A helical minibinder against a Viridibacillus DUF3168 protein

The starting design was a 91-residue, four-helix minibinder set against the β-strands and neighbouring loops of a DUF3168 domain-containing protein from Viridibacillus.

Target sequence: MAYELPFLDLQIAIIKKLKSDPALMAKAKGVFDAVQKNQAFPYITVGEPFSMPFDTKHSTGEELNLTIHVWSQYNGKREAYELLSMCQSQLMHRGYDVTGFKIESIVRKGTQVFDDVDASTKHGVLNMKYTITNK

Starting design: DDIEEELERLAKRVLRYARRPKVDERQLRRFMREFQRLAREFRRRRDDDDDDLFQLMSLMNEFLHEMIRYVRGENSPHVKRYARMIREFFR

In silico complex, binder last:
């Protein structure tokens, strides 16, 4: 059972894609796969992918699922919604910097913003599904 | 239906395990393998997307990875948040 390098490569490509948007980076304090101590709000984390394999007649592919998280301490949900919208727009555009695989499709699965129970932190979630194949 | 029940059962076992005073990375990785098996069965048995079930699977994946960061002594600020989201999924 192979543990695919595409998981890490996709995560890196998503981080790079988000960081390439100057408007997003003017609002977010950073985009990470793992949060450093004392990270200033707002910030964005790119979740860990998980795979649902599929095959076609002509190629073997992977359905990689992951979540983009927005963490905000703005008083209200506006900042989280704005950051999620910017992430969604940037990720639905072409131009991912990937090597060794092809992104066949990108599907936005949904978004939601939650209040945090123990702080004034708002948590935004954007679920993404990437269908990829080997080059 | 059956896959949803299996996933719920796994989620509850994982949450119960995570409350123990000592959490073992090997056991977390065994849970991850079981989760991956269910995700593959879910895809094979269903043709349509279920956004709620997709969300639960995403939360489980995030929680298990955050827990691994925690037991490794890495910064893991979202453990309690993900656990809460999983618990609330079943209410």

Helix 2 covered target F50, M52 and P53, while helix 3 ran from target K109 to E48. The following loop reached target V35 and K37, and helix 4 lay over target H69, W71, F114 and H123. All structures and binding effects here came from a prediction model's assessment of the interface, not from experiment.

The first step combined the binder swaps Q36T, F54L, Y82Q and M85E. Q36 had no steady partner, F54 lay against target N65 and K109, Y82 against target H69 and W71, and M85 against target F114 and H123. The design scored far below the start, which remained the reference, and could not be placed reliably. Losing several large nonpolar surfaces together may have been responsible.

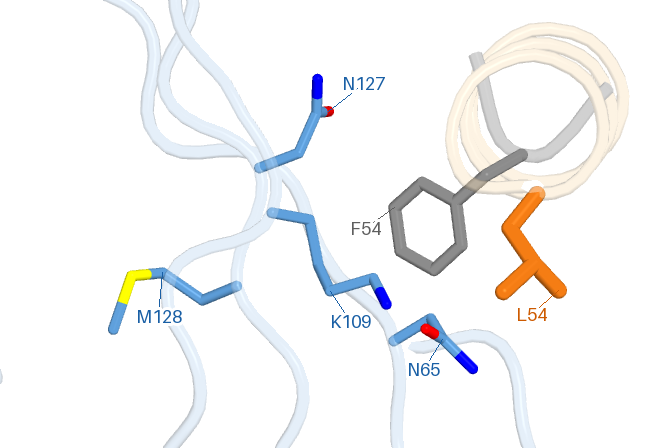
F54L beside target N65, K109, N127 and M128, with the old side chain gray, the new one orange and target residues blue. Each close-up shows one of several predicted models, with close polar atoms joined by dashes; the text goes by what most predictions agree on, which may be fewer bonds.

Next came A39S, F42N, S58E and N75F. A39 had grazed target S51 and M52, F42 touched target M52, S58 sat loosely by target F50, T67 and N127, and N75 hydrogen-bonded to the target backbone at V35 and Q36. Predicted affinity fell sharply. S39 bonded to target S51, E58 to target T67, and F75 covered the target loop, but binder R43 lost its salt bridge to target E63. No single swap could be blamed.

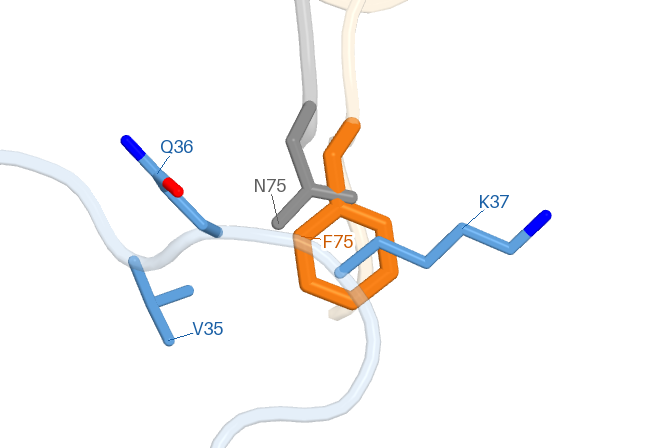
N75F beside target V35, Q36 and K37.

R33I, S58D and N75S changed a residue with no steady contact and the same two polar sites. The modelled interface deteriorated badly. S75 still bonded to the target backbone, and D58 bonded to target T67 while touching target F50. Both this step and the previous one put an acid at 58, where partial burial of a charge might be costly.

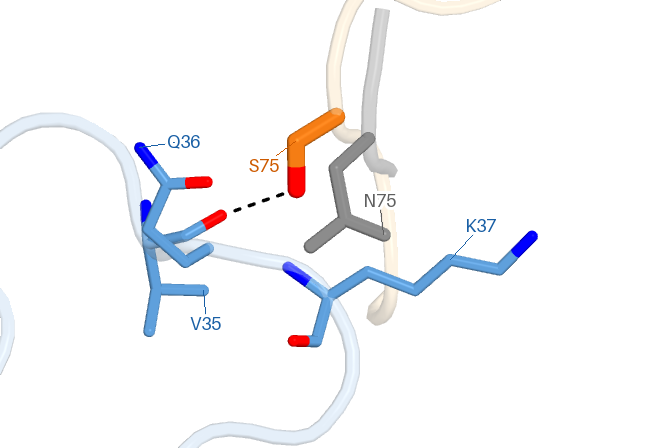
N75S beside target V35, Q36 and K37.

A39E alone replaced the alanine near target S51 and M52. It was predicted to impair binding severely. The glutamate pressed against target F50, while binder F35 and R40 lost their hold on target F50 and P53. A long, charged side chain probably fitted poorly on this nonpolar patch.

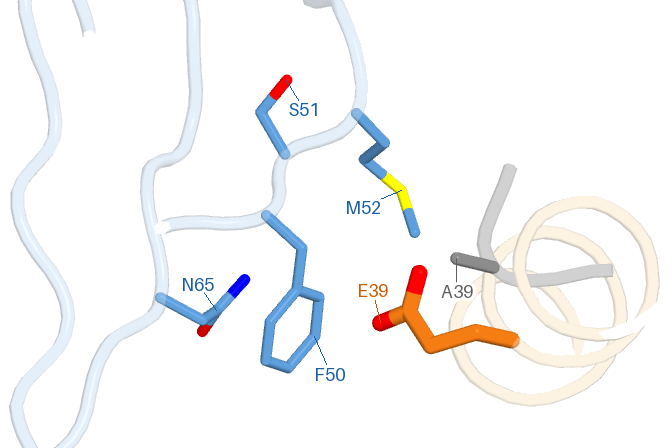
A39E among target F50, S51, M52 and N65.

H65G removed a ring that rested against target E48. Predicted binding was reduced. Glycine touched nothing steadily, and binder E62 lost its contacts with target G47 and E48. Lost packing and glycine's tendency to loosen helices could both have contributed.

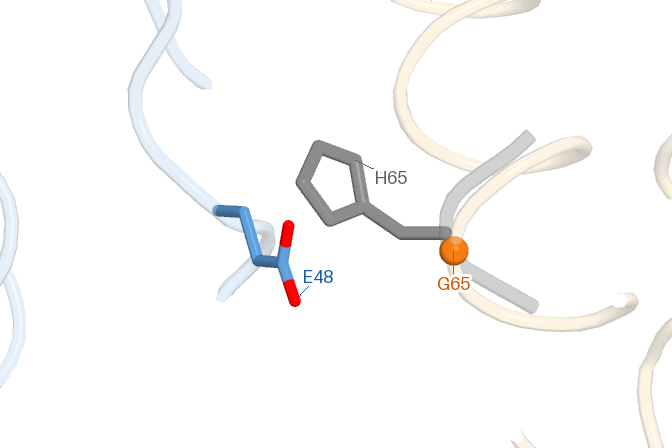
H65G beside target E48.

R43W replaced the arginine that lay along target M52 and paired with target E63. This variant scored below the reference. Tryptophan reached target S51 and M52 but could not supply the salt bridge, and its bulk may explain why binder F35, R40 and M57 lost contacts.

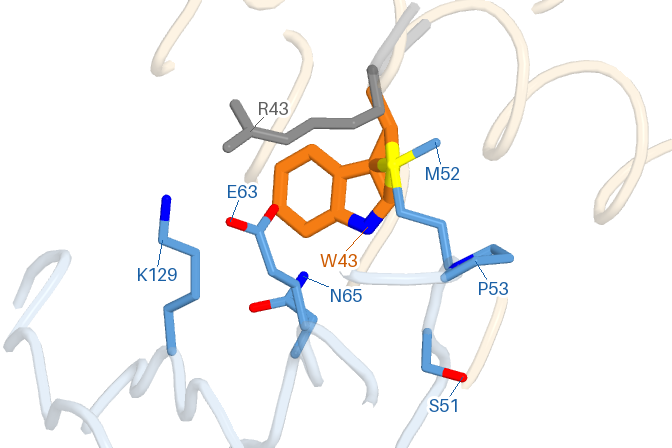
R43W near target S51, M52, P53, E63 and K129.

S58N and M85R changed the serine near target T67 and the methionine over target F114 and H123. Predicted affinity rose, and this became the reference. N58 fitted against target N65 and L66 and bonded to target T67 without bringing a charge. R85 kept the methionine's contacts, adding a salt bridge to target D116 and a hydrogen bond to target H123. Either swap, or both, could explain the gain.

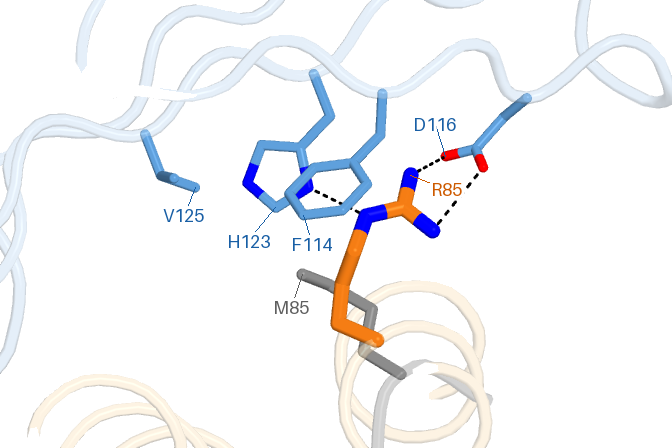
M85R among target F114, D116, H123 and V125.

The next step paired A39V, at an alanine now touching target F50, with N58Q, at the asparagine bonded to target T67. Predicted binding was greatly reduced. V39 still met target F50, but Q58 left target N65, L66 and T67 for F50 and N127. Both side chains had grown, and these sites may have had little spare room.

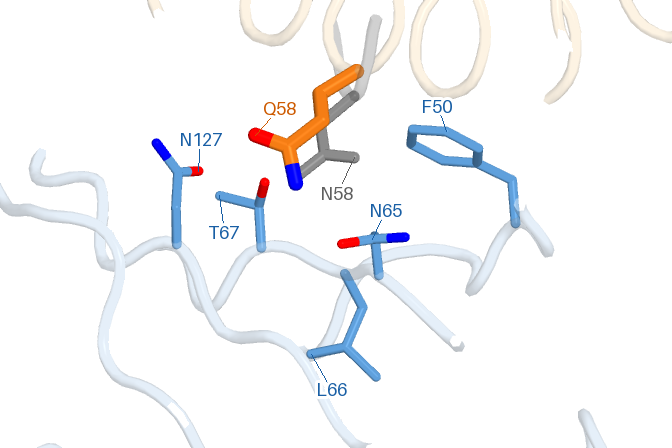
N58Q among target F50, N65, L66, T67 and N127.

N75Y replaced the loop asparagine that bonded to the target V35 backbone and touched target K37. The modelled interface improved, and the swap was kept. Tyrosine spread across target V35, Q36 and K37, and binder P77 now met target V35. Broader packing apparently outweighed the lost hydrogen bond, which also suggested that the ring in N75F had not been that step's main problem.

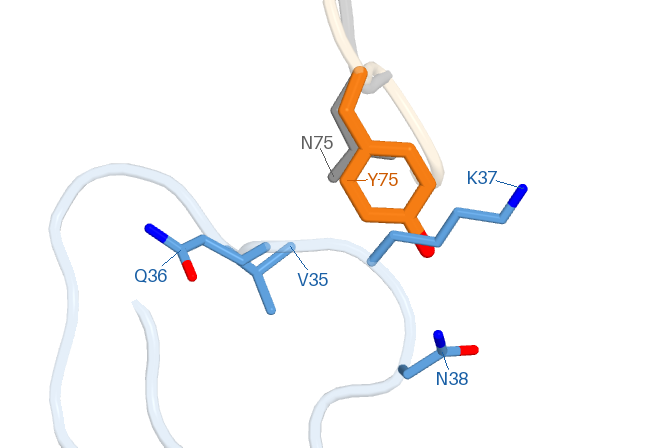
N75Y beside target V35, Q36, K37 and N38.

R84K altered an arginine salt-bridged to target D116 and D118. The result scored far below the reference. Lysine touched only target V117, and binder Q55 and R85 lost hydrogen bonds. The charge was unchanged, so arginine's reach and broader hydrogen-bonding group probably mattered here.

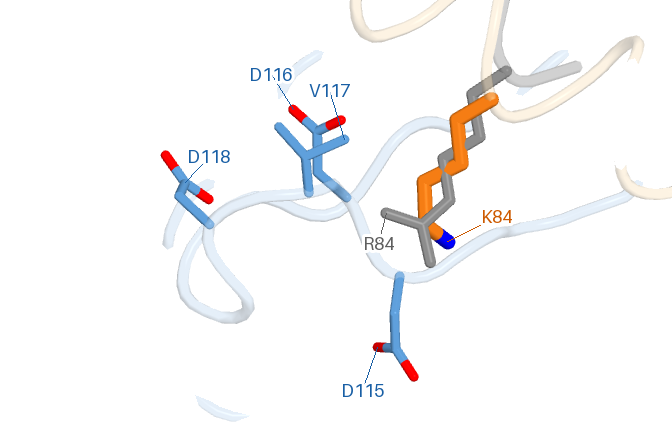
R84K beside target D115, D116, V117 and D118.

Q55L, M67R and R81S followed. Q55 had bonded to target N127, M67 had no steady partner, and R81 touched target W71 and T121 and paired with target D116. Together they were predicted to improve binding, and all were carried forward. L55 settled against target F114, V125 and N127, plausibly burying nonpolar surface. S81 stayed by target W71 and bonded to target D116, while R67 made no steady contact. Binder R84 lost its salt bridges here too, so those were evidently not indispensable.

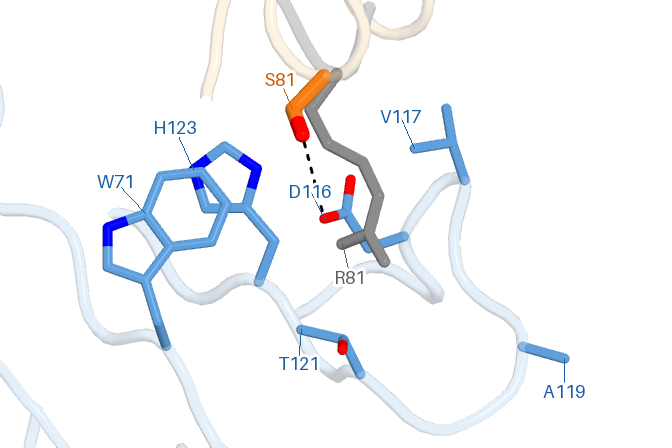
R81S among target W71, D116, V117, T121 and H123.

F54L and R85K changed the ring lying across target N65, K109 and N127 to K129, and the arginine touching target F114 and the D115 backbone. Predicted binding was essentially unchanged, and the reference stood. Leucine kept only target N65 and K109, while lysine paired with target D116 and bonded to target H123. Either both were tolerated or their effects cancelled.

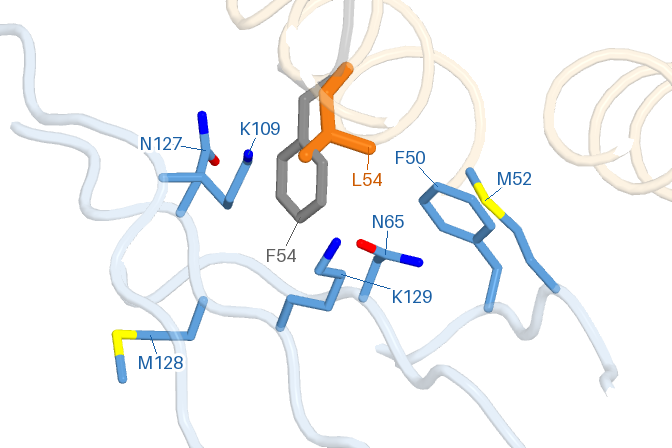
F54L near target N65, K109, N127, M128 and K129.

Then came E8K, M32L, D51P and H65F. E8 and M32 had no steady contacts, D51 paired with target K109, and H65 lay against target E48. The combination scored above the reference and replaced it. K8 and L32 stayed off the target, P51 only brushed target K109 and N127, and F65 remained against target E48. Proline may have steadied the start of helix 3, but the contacts did not explain the gain.

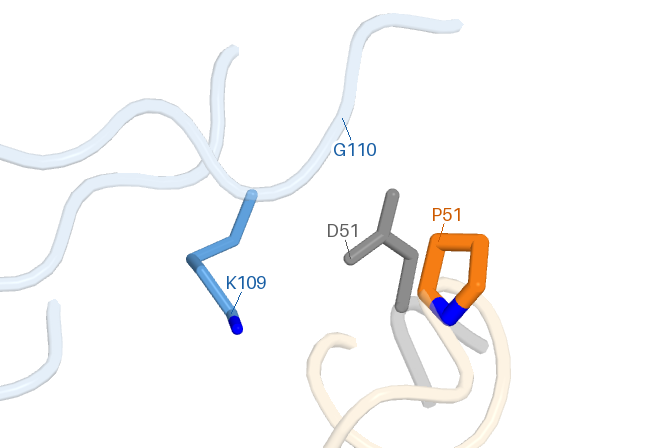
D51P beside target K109 and G110.

P51Q, R69Y and R85L replaced that proline, the arginine paired with target E48, and the arginine by target F114 and D115. Predicted affinity fell. Q51 bonded to the target K109 backbone, Y69 offered target E48 only a hydrogen bond, and L85 kept only target F114. Removing positive charge beside acidic target residues was a plausible cause.

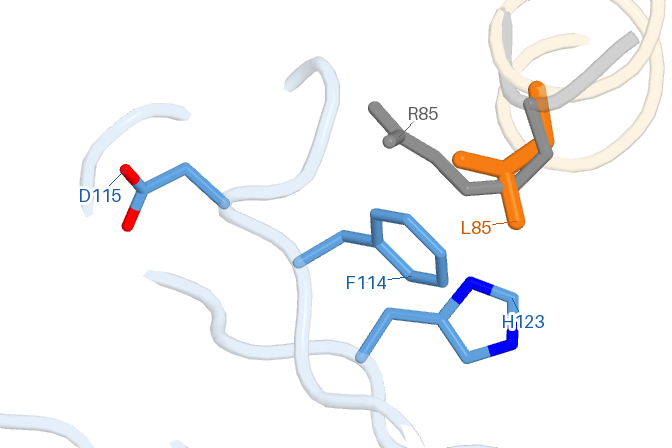
R85L beside target F114, D115 and H123.

R43V, F54Y and Y82M changed the partner of target E63, the ring between target N65 and K129, and the ring over target H69, W71 and H123. The modelled interface deteriorated. V43 kept only target M52, Y54 only target N65 and K109, and M82 only target H69. As with R43W, the salt bridge was gone, though reduced aromatic packing may have mattered too.

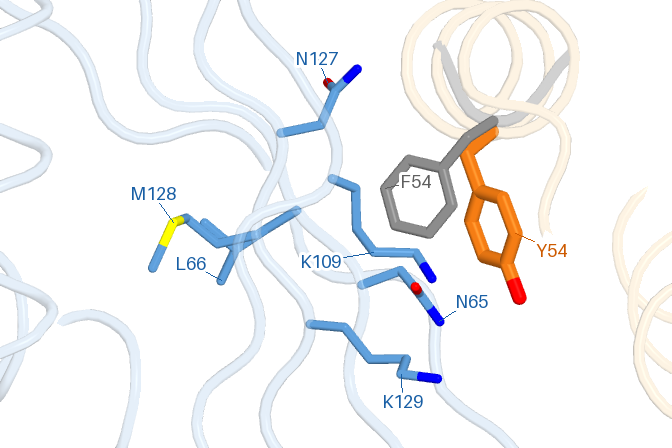
F54Y among target N65, K109, N127, M128 and K129.

L10F and Q36D changed a leucine with no steady contact and a glutamine touching target F50. Predicted affinity held about level, and neither was kept. F10 stayed off the target and D36 merely grazed target S51, while binder F35 regained target F50, perhaps compensating.

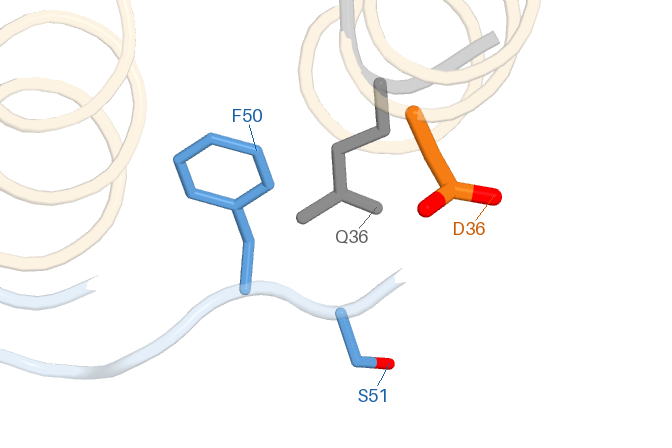
Q36D beside target F50 and S51.

Q36N, F54V and E62D shortened that glutamine, the ring by target N65 and K129, and a glutamate bonded to target H69 but close to the like charge of target E48. The design scored about level with the reference, which stayed. N36 and V54 made only glancing contacts, while D62 kept its bond to target H69 and added one to the target E48 backbone. Relief of repulsion may have offset the lost packing.

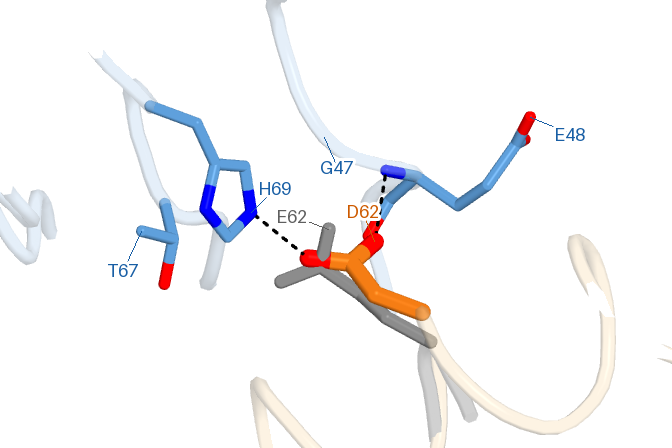
E62D among target G47, E48, T67 and H69.

The best design was therefore the one reached with E8K, M32L, D51P and H65F, which also carried Q55L, S58N, M67R, N75Y, R81S and M85R. It scored far above the start, with a confidently predicted interface.

Final design: DDIEEELKRLAKRVLRYARRPKVDERQLRRFLREFQRLAREFRRRRDDDDPDLFLLMNLMNEFLFERIRYVRGEYSPHVKSYARRIREFFR

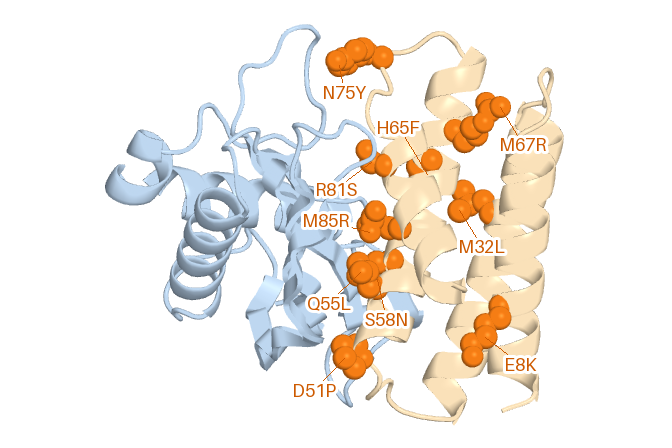
The final complex, with the target pale blue, the binder pale orange and side chains that differ from the start as orange spheres.

For this target, the predictions favor a small residue at binder position 39 beside target F50, a ring at 65 against target E48, tyrosine at 75 across the target V35 to K37 loop, and arginine at 43 and 84, facing target E63 and the D116 loop. With less certainty, because these changed in groups, they favor leucine at 55 on target F114 and V125, asparagine at 58 bonded to target T67, tyrosine at 82 over target H69 and W71, and basic residues at 69 and 85 near target E48 and D116. Positions 36 and 54 appeared more forgiving. The predictions argue against glutamate at 39, glycine at 65, tryptophan at 43 and lysine at 84, and probably against an acid or a longer side chain at 58.